The target was a NifU N-terminal domain-containing protein from Caldilineaceae, possibly a single domain of it.

Target sequence: MTVEIQHTPNPNARKFVLPQKMFDRPLNISADNVSSAEQATQHPLALQLLALESIYNVFMVQDFVTVNKYPDATWAGLEEEIVRIVAAYFEIDDEMMPDRSGRG

Starting minibinder sequence: SLEEDVEKALKIAMKAVEIRRYLVEKGLIYDDNETIRILKKFVTKELKKEGVKLSDNSIIILGMFVLDTEFKDDEKIKKRLRELIRELLEEDAQ

All structures and effects on binding described here were computed rather than measured.

## Variant 1: V24T, E70R

V24T in helix 1 and E70R in a loop were together predicted to be deleterious. Binder V24 had grazed target P9, and E70 had grazed target H7 and the C-terminal tail. The variant could not be placed reliably, leaving the cause unresolved.

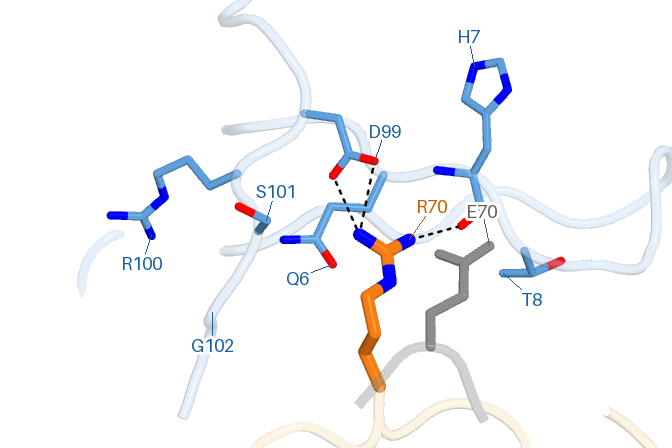
E70R near target H7, S101 and G102, with the old side chain gray, the new one orange and target residues blue. Dashes in these pictures mark polar contacts in a single prediction; the text follows the consensus of the predictions, so the two can differ.

## Variant 2: I29Y

The loop edit I29Y was predicted to be neutral and was not kept. Tyrosine rested against target P9 as isoleucine had, suggesting that an aromatic ring added little beside this proline.

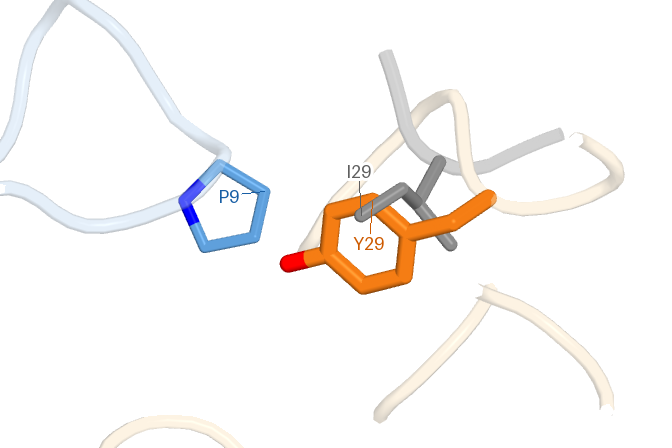
I29Y beside target P9.

## Variant 3: M64Y

With M64Y in helix 3, predicted affinity decreased. Methionine had packed against target strand residues N28 and F59. A rigid ring may have been too bulky there, although no dependable complex was obtained to show it.

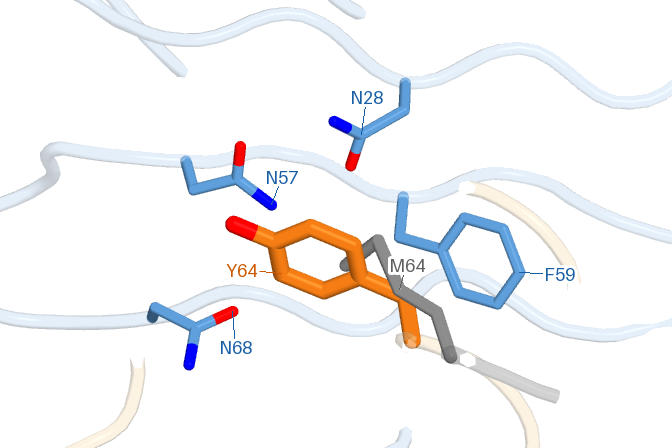
M64Y with target N28, N57, F59 and N68.

## Variant 4: F71N, L84H

Computed binding went down sharply with F71N in a loop and L84H in helix 4. Binder L84 had lain against target P26, whereas F71 had no persistent target contact. The variant's binding mode was uncertain. Either weaker nonpolar packing at target P26 or a disturbed binder loop could have contributed.

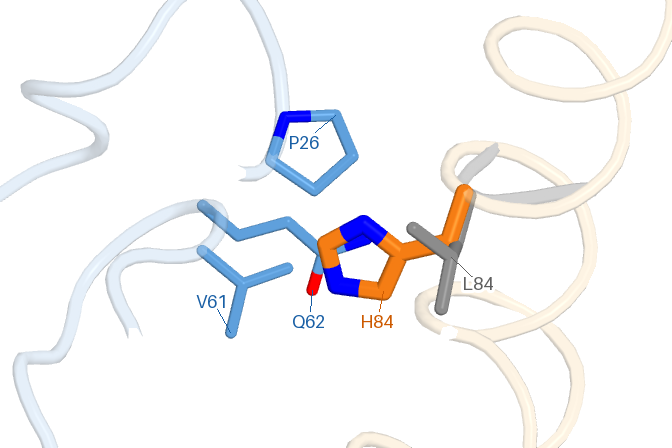
L84H, overlaid on the baseline pose, near target P26, V61 and Q62.

## Variant 5: D68S

D68S in helix 3 was computed to be strongly favorable, and this variant became the baseline. Aspartate had only brushed target K15. Serine hydrogen-bonded to target T66, packed against F64 and formed a backbone hydrogen bond with K15. A small, neutral hydroxyl probably suited this partly aromatic strand surface better than a carboxylate, which is costly to bury. Elsewhere, binder Y30 and R80 gained packing with target P11 and Q62, respectively, and binder D32 gained a hydrogen bond to target N68.

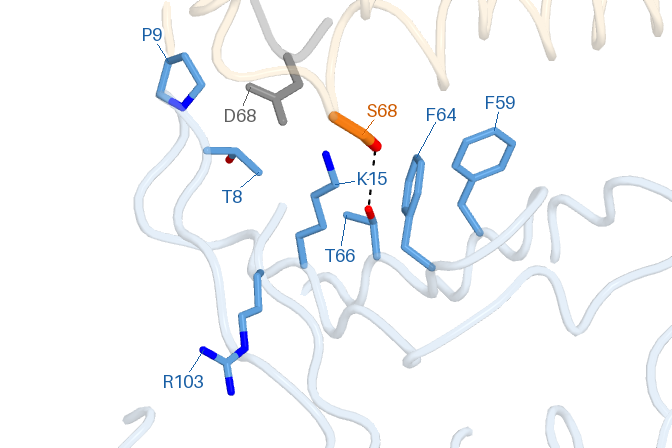
D68S with target K15, F59, F64 and T66.

## Variant 6: K72D

Predicted affinity was essentially unchanged by the loop edit K72D, which was not carried forward. Lysine had lacked a stable partner, while aspartate formed a salt bridge with target K15. Water competes well for surface charges, which may explain the absence of a net gain.

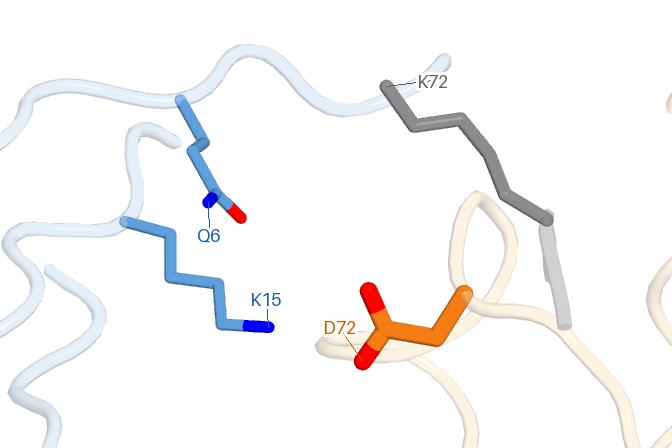
K72D near target Q6 and K15.

## Variant 7: R20M

R20M in helix 1 lowered predicted affinity. Arginine had lightly touched target P9 and N10. Methionine settled against that proline, but binder R80 lost its packing with target Q62. These contacts did not clearly explain the decline.

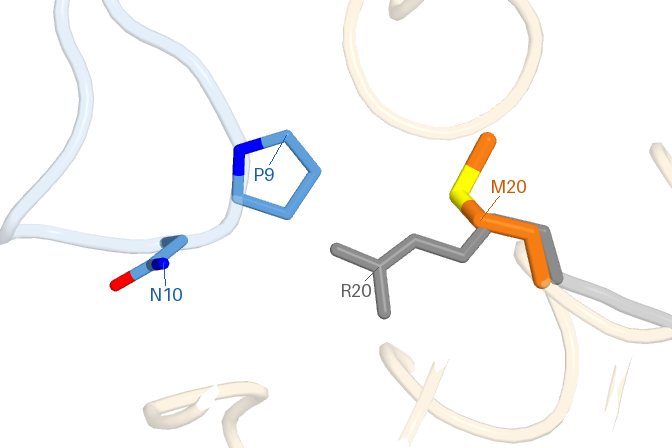
R20M beside target P9 and N10.

## Variant 8: N33L

Computed binding held about level with N33L in helix 2, and the baseline was retained. Asparagine had made marginal contact with target Y56 and leucine made no lasting contact, consistent with a peripheral position.

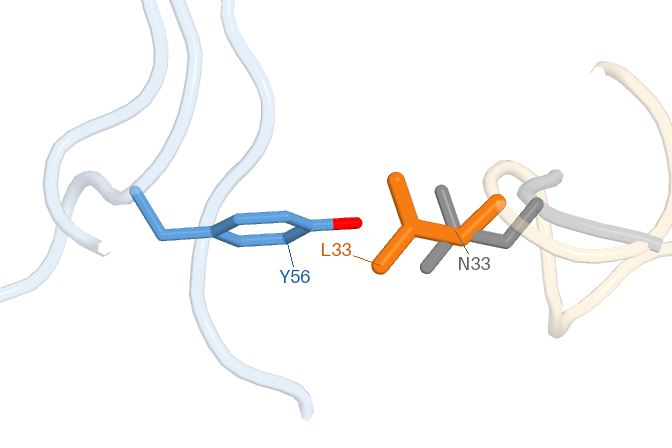
N33L near target Y56.

## Variant 9: S68Q

S68Q in helix 3 was computed to be unfavorable. Glutamine preserved serine's contacts and added packing with target F59 and T66, but binder Y30 and R80 no longer packed against target P11 and Q62. The longer side chain may have gained local contact at the expense of the wider fit.

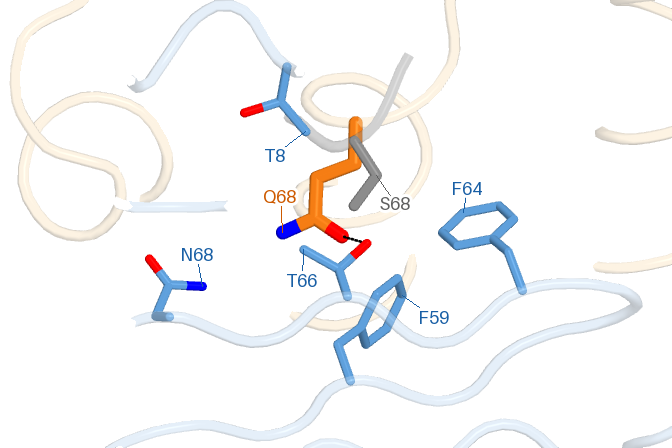
S68Q with target F59, F64 and T66.

## Variant 10: D32A

Predicted affinity was lower with D32A in helix 2. Aspartate had hydrogen-bonded to target N10 and N68, whereas alanine scarcely reached them or Y56. A methyl group apparently offered too little to replace those polar interactions.

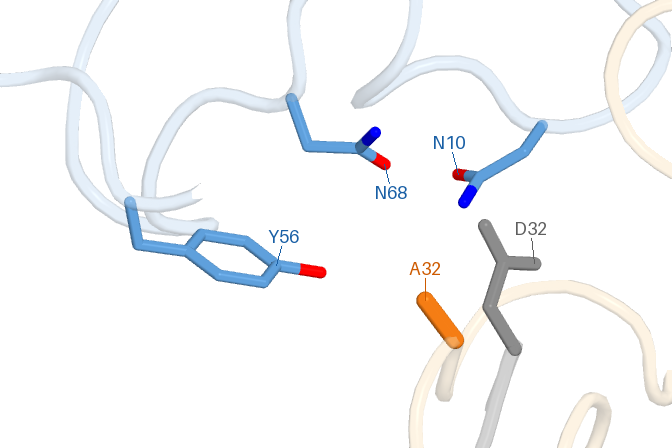
D32A with target N10, Y56 and N68.

## Variant 11: M64L

M64L in helix 3 was predicted to be strongly deleterious. Leucine still packed against target N28 and F59, although binder D32 lost its hydrogen bond to target N68. The contacts alone did not account for so large an effect, but a branched side chain may have fitted less well than flexible methionine.

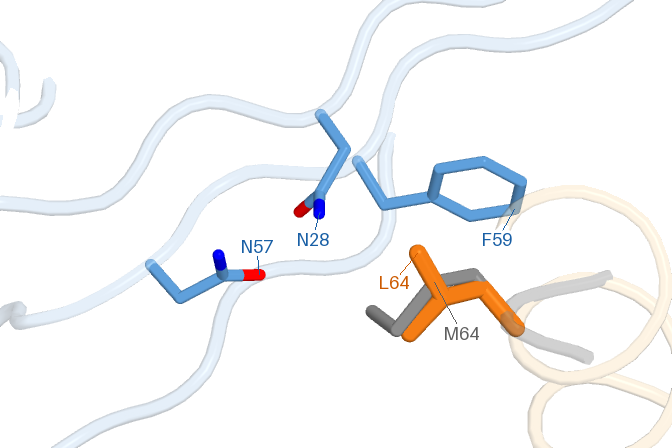
M64L with target N28, N57 and F59.

## Variant 12: Y30H

Computed binding went down with the loop edit Y30H. Tyrosine had rested on target P11, while histidine only skimmed N10. Binder M64 and R80 also lost packing with target N28 and Q62. The smaller, more polar ring was probably a poorer partner for proline.

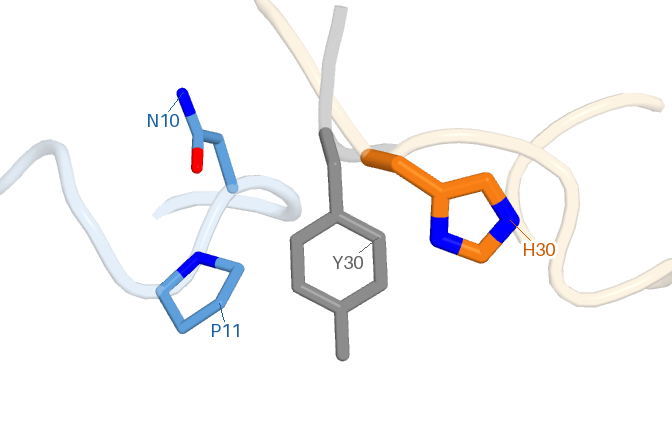
Y30H beside target N10 and P11.

## Variant 13: D32M, R80Q

Predicted affinity increased with D32M in helix 2 and R80Q in helix 4, and both joined D68S in the baseline. Methionine traded aspartate's hydrogen bonds for packing across target Y56, N57 and N68, a plausible fit for a long nonpolar chain. Glutamine kept arginine's packing and backbone hydrogen bond with target Q62, and replaced its salt bridge to D63 with a hydrogen bond.

Binder R20, I29 and S68 gained packing, while V24 eased away from target P9 and the backbone hydrogen bond to target K15 disappeared. Neither edit could be credited separately.

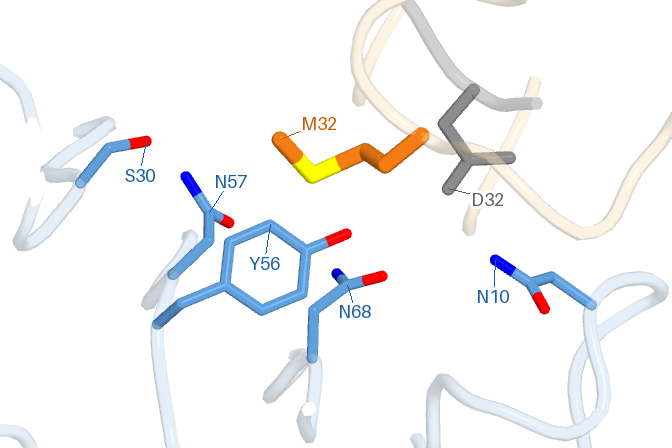
D32M with target N10, Y56, N57 and N68.

## Variant 14: M32D, Q80N

The reversion M32D, paired with Q80N, was computed to be unfavorable. Aspartate recovered its hydrogen bonds to target N10 and N68 but gave up methionine's strand packing. Asparagine retained only the backbone hydrogen bond to target Q62, perhaps being too short to reach D63. Either loss could have mattered.

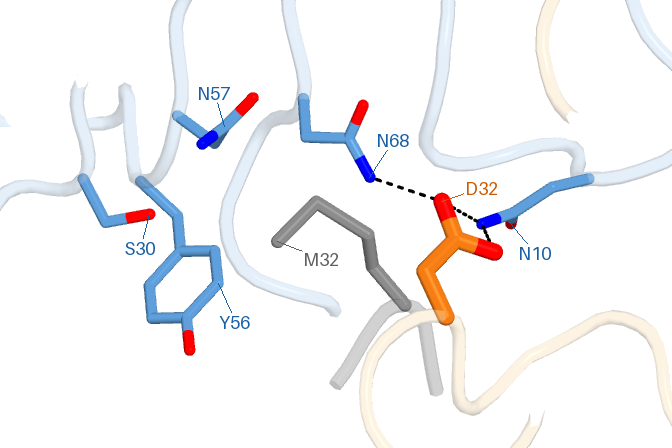
M32D with target N10, Y56, N57 and N68.

## Variant 15: M64I

Predicted affinity was much lower with M64I in helix 3. Isoleucine remained against target N28 and F59, while binder E83 lost its salt bridge to target K21. As with leucine, the unchanged local partners suggested that shape mattered beyond hydrophobicity.

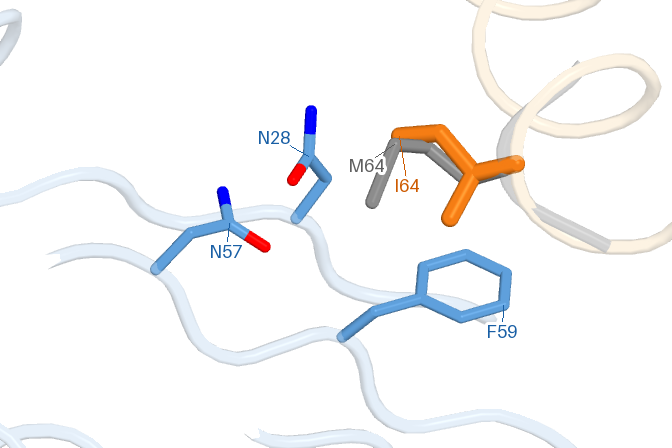
M64I with target N28, N57 and F59.

## Variant 16: V24Y, M64L

Combining V24Y in helix 1 with M64L decreased predicted affinity. Tyrosine packed against target P9 and N10, reaching further than valine, and leucine kept methionine's partners. Binder E70 and L84 lost packing with target P9 and V61. M64L was the likelier cause, given its effect alone on an earlier baseline, but the contribution of V24Y was not isolated.

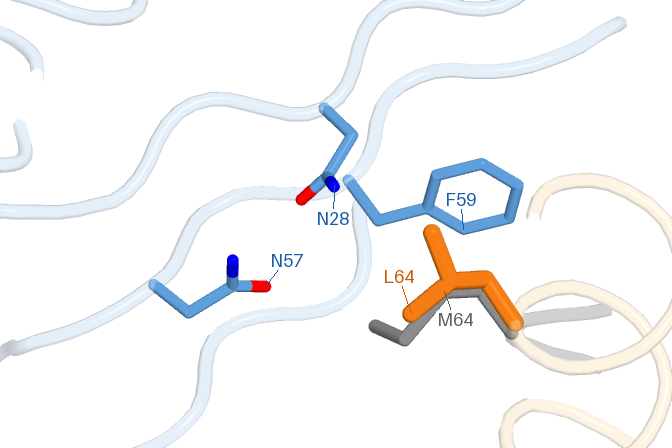
M64L in the paired variant, with target N28, N57 and F59.

## Variant 17: Y30W, E70K

Computed binding dropped steeply with the loop edits Y30W and E70K. Binder Y30 and E70 had contacted target P11 and P9, respectively, and the variant yielded no trustworthy bound arrangement. Added bulk or reversed charge may have disrupted the fit around this target loop.

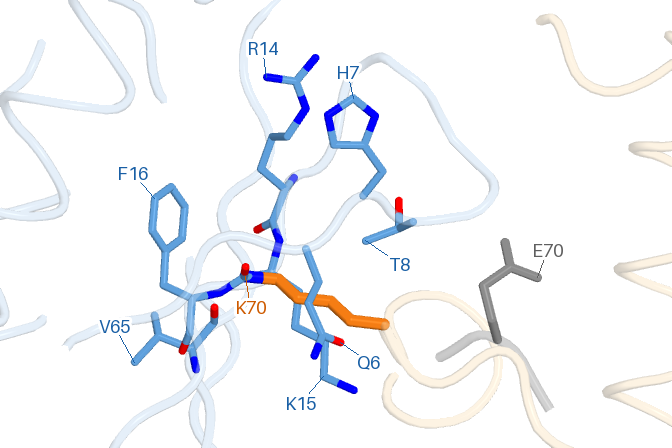
E70K, overlaid on the baseline pose, near target H7, T8 and K15.

## Final design and target preferences

The best design was variant 13, which carried D32M, D68S and R80Q and had much higher predicted affinity than the start.

Final sequence: SLEEDVEKALKIAMKAVEIRRYLVEKGLIYDMNETIRILKKFVTKELKKEGVKLSDNSIIILGMFVLSTEFKDDEKIKKQLRELIRELLEEDAQ

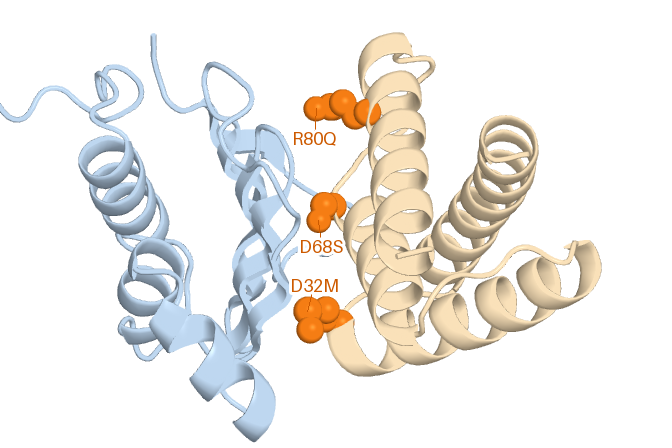
The final complex, with the target pale blue, the binder pale orange and side chains that differ from the start as orange spheres.

The predictions favored a nonpolar helix 3 face, with binder I61, M64 and F65 gathered around target F59. Position 64 was especially sensitive, and methionine outperformed leucine, isoleucine and tyrosine. At binder position 68, small, neutral serine was preferred beside target F64 and T66. Binder M32 against target Y56, N57 and N68 and binder Q80 against target Q62 and D63 were favored as a pair.

Along the target's P9–P11 loop, the predictions favored binder R20 and Y30 and accepted isoleucine or tyrosine at position 29. On helix 4, binder L84 covered target P26 and V61, K76 paired with target D63, and E83, E87 and E91 complemented target K21 and R25, although none of these was edited alone.

The predictions disfavored branched or aromatic side chains at binder position 64, aspartate or glutamine at 68, alanine at 32, histidine at 30 and methionine at 20, even where the replacement added local contact.